Designing a nanobody against a bacterial NIL domain

The nanobody in these problems covers a mixed surface of helix and strand on a bacterial NIL domain-containing protein. The helices present aliphatic and aromatic side chains beside a cluster of charged ones, and the neighbouring strands add further nonpolar and charged groups.

Target sequence: MAKRRVMLTYRPEISSEPIIYTLGQQFKLTTNIHRADATESKGWIELELEGAEKDIEAGIVWAISKGVRVDPVAEGV

Starting nanobody: EVQLVESGGGVVQPGRSLRLSCAASGFTFSDGGMHWVRQAPGKGLEWIGNIFSDGSTNYNPSLKSLVTISRDDSTNTLYLQMNSLRAEDTAIYYCARLDDGESFRLYWGKGTLVTVSS

Modelled complex:
């Protein structure tokens, strides 16, 4: 089991199709939302992903393929 | 410089099988996972699956019975075997490598087109 904290940044025209829901269901990841905010032009979510390292990588690649920007976040920042 | 080159696409009849290849260079292929992603005409990208450096695989549940991913670290080549192809499998197929250093950088090739048509 591994943990990875990431920042998801998305534009409003990207469907709010449940990115976090899919990460949990398709990739079997525990998702813990630390912070979330949005403006009219973009949204961002600080999220901790927990699961097998290969599942975390797969979820990140999937999210990027949906047009979501994913950045690593140092834990404790 | 990271390069990924997909090949093996073409026109195939429904029900047939096809094996795609991805030649990789510019990085240590054996150190990390490789992914397959596809994009059907007029649709968004769909993640197919990955294969980790130890050979373990993870698949999109909707495609799990139709695809098999393998790798050959001695030739720096990633493979996608697709079986029982259907018209809905028509897409551009890309291989991808995630660089997970200081930032997540996703590298992909130009893709190879698969058309499933009778």
């Amino acid at each position: 089991m591994a943990k990875r904290r990431v920042m998801l940044t998305y534009r409003p025209e990207i469907s709010s199709e449940p990115i976090i829901y899919t990460l949990g269901q398709q990739f079997k990841l525990t998702t813990n939302i630390h912070r979330a905010d949005a403006t009219e032009s973009k949204g961002w979510i600080e999220l901790e992903l927990e699961g097998a390292e290969k599942d975390i990588e797969a979820g990140i690649v999937w999210a990027i393929s949906k047009g979501v920007r994913v950045d690593p976040v140092a834990e404790g920042v | 410089e990271v390069q990924l080159v997909e090949s093996g696409g073409g026109v195939v009849q429904p029900g047939r099988s096809l094996r795609l290849s991805c030649a990789a260079s510019g990085f240590t292929f054996s150190d990390g996972g490789m992914h397959w992603v596809r994009q059907a005409p007029g649709k968004g990208l769909e993640w197919i699956g990955n294969i980790f450096s130890d050979g373990s695989t993870n698949y999109n549940p909707s495609l799990k019975s139709l695809v098999t991913i393998s790798r050959d670290d001695s030739t720096n080549t990633l493979y996608l075997q697709m079986n029982s192809l259907r018209a809905e499998d028509t897409a551009i197929y890309y291989c991808a490598r995630l660089d997970d250093g200081e930032s997540f950088r996703l590298y992909w090739g130009k893709g190879t087109l698969v058309t499933v048509s009778s």

All structures and outcomes here are computed predictions, not laboratory measurements. Residues are numbered sequentially along each chain, not by an antibody scheme. Mutations are always in the binder, and each design is built on and compared with the best so far, called the template.

At the start, binder His35 hydrogen-bonds to target Glu57, while CDR2 lies against target Glu53, Lys54, Asp55 and Glu57. Binder Trp47, Leu98 and Leu106 surround target Val61, and Phe104 of CDR3 reaches the strands.

Problem 1. What does F52L+T57Q+S103I do to the starting design?

Solution. Predicted affinity falls. In the template, binder Phe52 rests on target Glu53, Lys54 and Glu57, binder Thr57 makes a backbone hydrogen bond to that lysine, and binder Ser103 grazes target Pro72. The mutant cannot be placed reliably, and no single mutation can be blamed. The template stays.

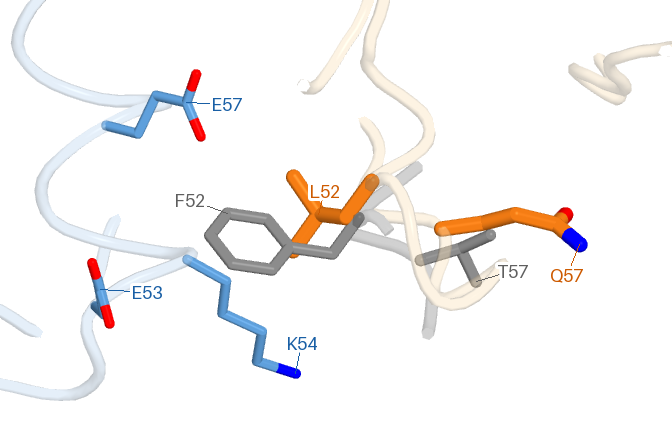
F52L and T57Q near target Glu53, Lys54 and Glu57, with old side chains gray, new ones orange and target residues blue. Only one of the repeated predictions is pictured each time, with dashes for its possible hydrogen bonds; the text counts only contacts that most of the models share.

Problem 2. How does N58Y in CDR2 fare?

Solution. It is predicted to weaken binding and is dropped. Binder Asn58 hydrogen-bonds to target Asp55. A much longer tyrosine may be unable to keep that bond, though its modelled position is too uncertain to tell.

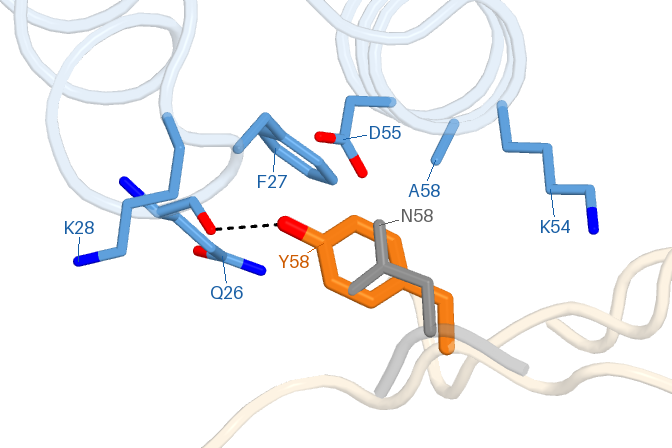
N58Y among target residues including Phe27, Asp55 and Ala58.

Problem 3. What follows from G33A+N58S+F104R?

Solution. The predicted effect is negative, so the template stands. Binder Gly33 skims target Glu57, binder Asn58 bonds to target Asp55, and binder Phe104 nestles among target Val6, Ile60, Val70, Asp71 and Pro72. Arginine plausibly suits that mostly nonpolar patch poorly, but no dependable structure emerges and the other mutations may contribute.

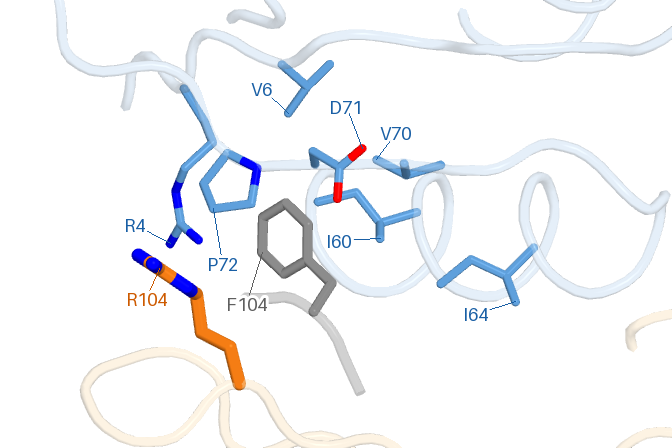
F104R laid onto the template's pose, near target Arg4, Val6, Ile60, Val70 and Pro72.

Problem 4. What happens with G33H alone?

Solution. It is predicted to diminish binding and is discarded. This CDR1 glycine sits at the fringe of target Glu57. There may be too little room for a ring, although the mutant's placement is unresolved.

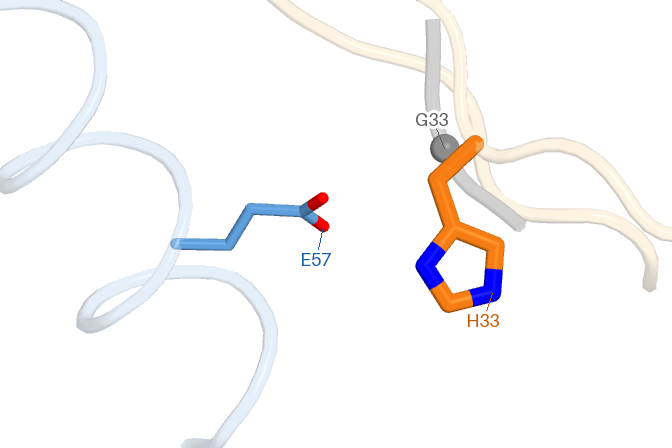
G33H beside target Glu57.

Problem 5. How does F52W change the picture?

Solution. Predicted affinity rises, and this design becomes the template. Binder Trp52 covers target Glu53, Lys54 and Glu57, just as phenylalanine does. Elsewhere, binder Leu98 gains contact with target Glu57, while binder Thr57 loses its backbone bond to target Lys54. These small shifts do not clearly explain the gain.

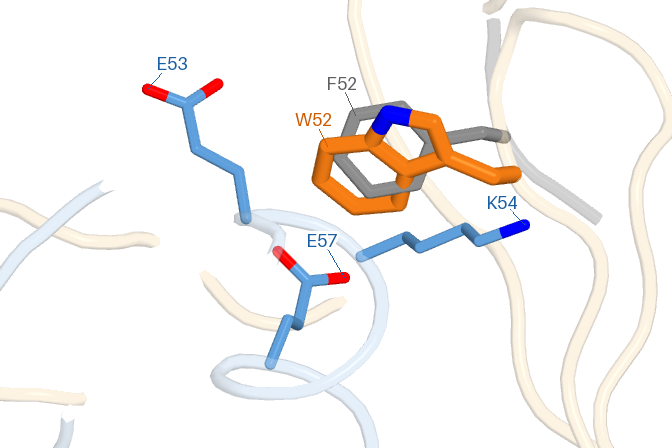
F52W against target Glu53, Lys54 and Glu57.

Problem 6. What is the effect of N50S+D100Y+F104Y?

Solution. The trio is predicted to strengthen binding and is carried forward. In CDR3, position 100 trades a salt bridge with target Arg4 for packing and a hydrogen bond with target Glu57. Binder Tyr104 keeps target Ile60, Val70 and Pro72, gives up packing with Arg4, Val6 and Asp71, and adds a hydrogen bond to Arg4 and a backbone-to-backbone bond with Val70. Binder Ser50, like the asparagine it replaces, makes only marginal contact.

Binder Ser103 also gains a hydrogen bond to target Asp71, and binder Asn58 settles against target Ala58. Tyrosine offers both a ring and a hydroxyl, which probably suits this border between nonpolar and charged surface, but the credit belongs to the set.

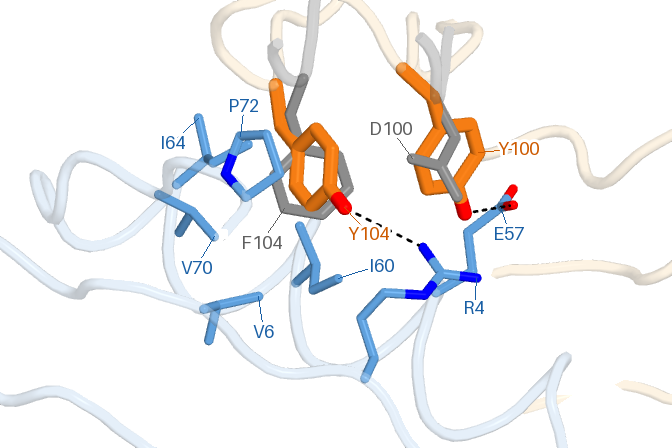
F104Y and D100Y with target residues including Arg4, Glu57, Ile60 and Val70.

Problem 7. What does H35V in CDR1 do?

Solution. Predicted affinity falls sharply, and histidine stays. Binder His35 hydrogen-bonds to target Glu57 and presses against both it and Val61. Valine is shorter and its side chain cannot hydrogen-bond, a likely reason that no convincing complex is modelled.

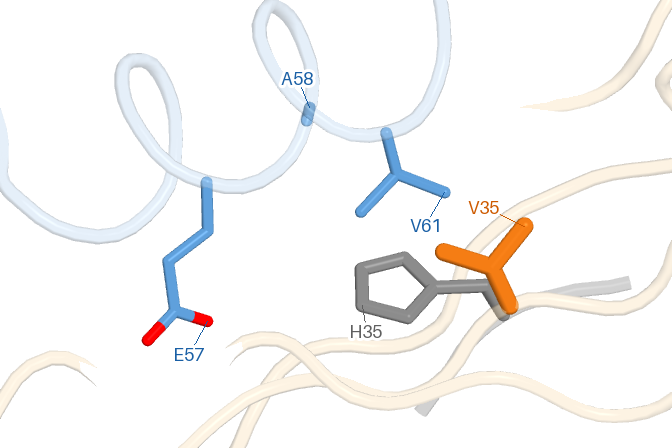
H35V near target Glu57, Ala58 and Val61.

Problem 8. How does W52R compare with the template?

Solution. It is predicted to weaken binding and is not kept. Binder Arg52 retains contact with target Lys54 but leaves Glu53 and Glu57, forming no salt bridge with either. Binder Tyr104 gains packing with target Arg4 but loses its backbone bond to Val70. A positive charge beside the target's lysine may be part of the cost.

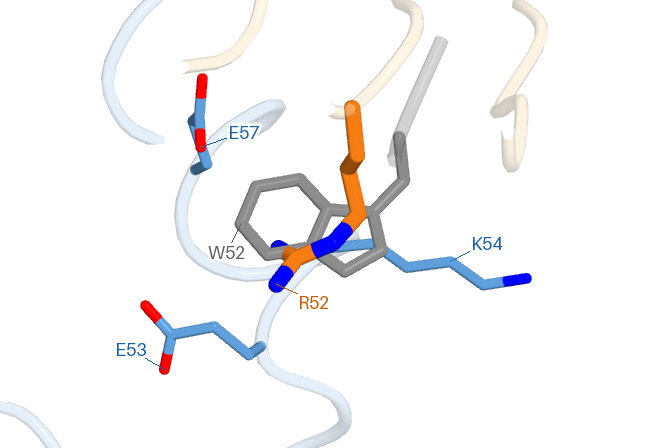
W52R beside target Glu53, Lys54 and Glu57.

Problem 9. What does W52G do at the same position?

Solution. Predicted affinity is about unchanged, and the template keeps tryptophan. Glycine gives up the packing with target Glu53, Lys54 and Glu57 and makes no lasting contact instead. The contacts do not explain this tolerance, which warns against crediting the earlier tryptophan gain simply to size.

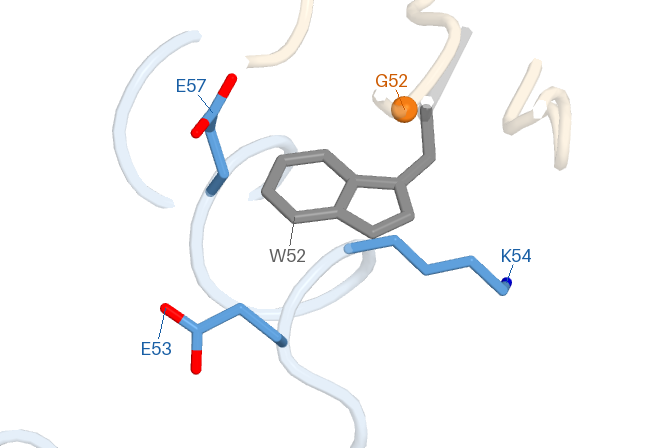
W52G beside target Glu53, Lys54 and Glu57.

Problem 10. What comes of G33S+N58F+S103M?

Solution. The predicted effect is strongly negative, and the template stays. Binder Phe58 lies against target Phe27 and Ala58 but forfeits the hydrogen bond to Asp55, while binder Met103 loses the one to target Asp71. Binder Ser33 and Trp52 now bond to target Glu57, which loses its bond with binder His35 and its packing with Leu98. The backbone bond from binder Tyr104 to target Val70 also goes. The new contacts, including a salt bridge from binder Asp54 to target Lys54, apparently cannot replace the original network.

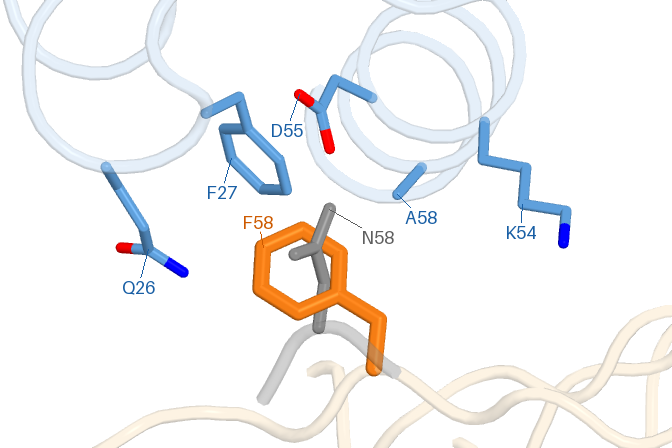
N58F among target residues including Phe27, Asp55 and Ala58.

Problem 11. How does S50D+S56T+Y100H fare?

Solution. It is predicted to diminish binding and is set aside. Binder His100 keeps the hydrogen bond to target Glu57 but not the packing, whereas binder Thr56 keeps the packing with target Lys54 but not the hydrogen bond. Binder position 50 still only brushes target Ala58. Binder Asn58 loses its contacts and Tyr104 its backbone bond. Together these losses may outweigh the gains, which include a salt bridge between binder Asp54 and target Lys54.

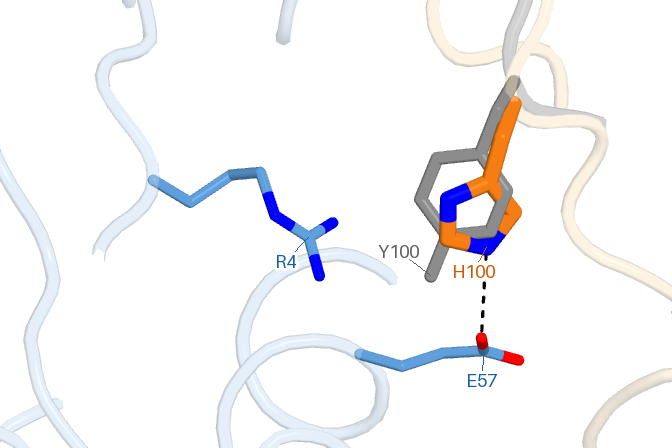
Y100H with target Arg4 and Glu57.

Problem 12. What happens with S53Y in CDR2?

Solution. It is predicted to boost binding and joins the template. Binder Ser53 has no persistent contact, and tyrosine only just reaches target Glu53. The ring might extend the rim of the interface or steady the loop, but so light a touch leaves the cause open.

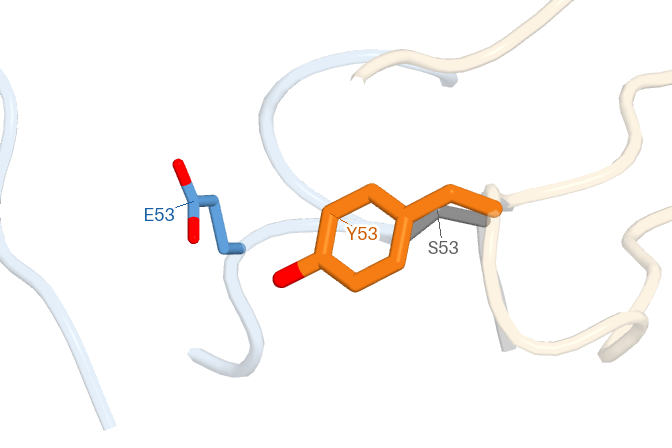
S53Y near target Glu53.

Problem 13. What does E102V in CDR3 do?

Solution. The predicted effect is neutral, so glutamate stays. Either side chain only skirts target Asp71 and Pro72, suggesting that the charge here matters little.

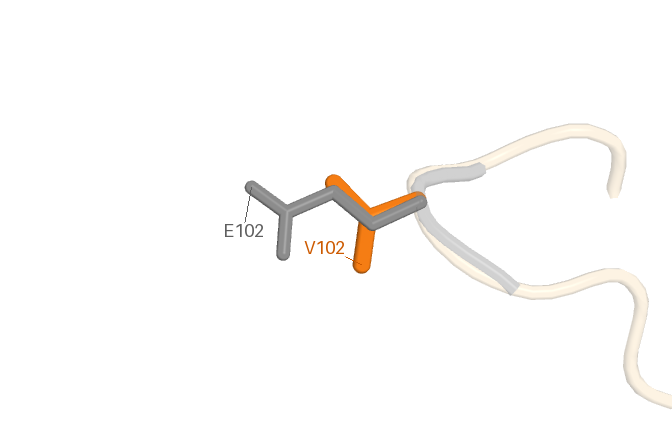
E102V, with no target residue close enough to draw.

Problem 14. What is the result of S50H+L98K+Y100H?

Solution. Predicted affinity falls steeply, and the template is retained. Binder Lys98 keeps leucine's contacts with target Glu57, Ile60 and Val61, but brings a positive charge close to target Arg4. Binder His100 loses tyrosine's hold on target Arg4 and Glu57, and the hydrogen bonds from binder Ser103 to target Asp71 and binder Tyr104 to target Arg4 disappear. Binder His50 does add packing with target Lys54 and Ala58. Repulsion and charge burial are plausible causes, though the lysine is not tested alone.

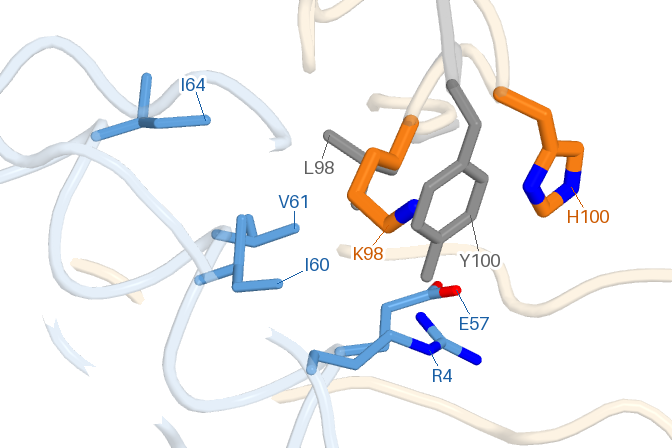
L98K and Y100H with target Arg4, Glu57, Ile60 and Val61.

Problem 15. How does E102Y compare with the template?

Solution. Predicted affinity holds roughly level, and the mutation is not adopted. The ring, like the glutamate, makes only glancing contact with target Asp71 and Pro72.

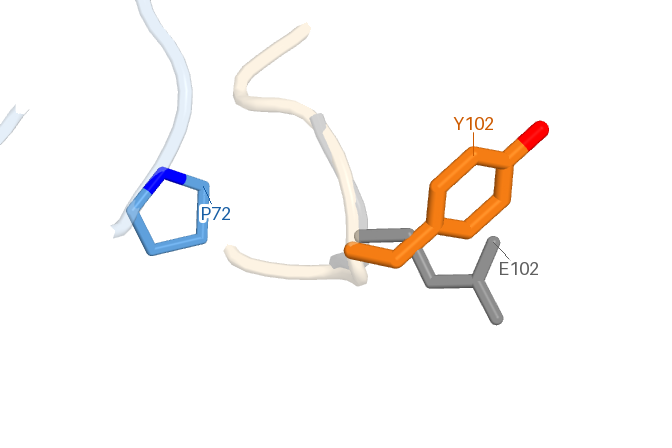
E102Y near target Pro72.

Problem 16. What follows from E102L?

Solution. It is predicted to leave binding much the same, and the template stands. Leucine also stays at the margin of target Asp71 and Pro72, so binder position 102 appears to lie outside the working interface.

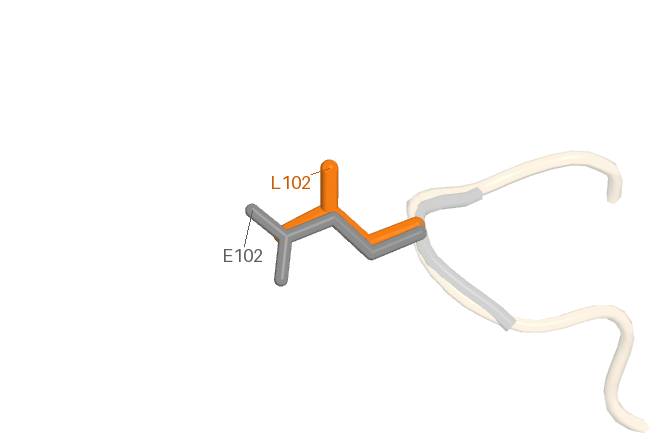
E102L, with no target residue near enough to show.

The best design is that of Problem 12, which carries N50S+F52W+S53Y+D100Y+F104Y. Its predicted affinity is far above that of the start, and its interface is modelled with confidence.

Final nanobody: EVQLVESGGGVVQPGRSLRLSCAASGFTFSDGGMHWVRQAPGKGLEWIGSIWYDGSTNYNPSLKSLVTISRDDSTNTLYLQMNSLRAEDTAIYYCARLDYGESYRLYWGKGTLVTVSS

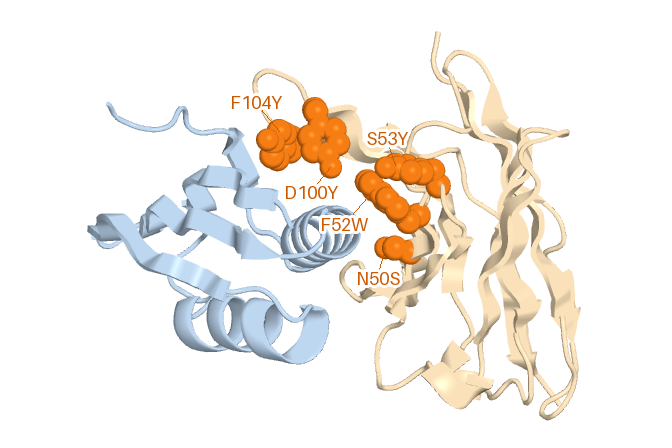
The final complex, with the target pale blue, the binder pale orange and side chains that differ from the start as orange spheres.

Against this target, the predictions favor a nonpolar centre edged with specific hydrogen bonds. Binder Leu98 and Leu106 cover target Ile60, Val61 and Ile64, while framework Trp47 covers target Phe27 and Trp62. Target Glu57 is best served by histidine at binder position 35, joined by tyrosine at 100. Small polar side chains, binder Asn58 and Ser103, pair with target Asp55 and Asp71 respectively. Binder Tyr104 lays a ring on the nonpolar patch by the strands while bonding to target Arg4 and the Val70 backbone.

In the binder's CDR2, the predictions favor tyrosine at 53 and tryptophan at 52, although glycine does about as well at 52. Position 102 tolerates every replacement tried. The predictions argue against valine at 35, histidine at 33, arginine at 52 and aromatic rings at 58. Less certainly, because those mutations come in combinations, they also argue against positive charge at 98 or 104.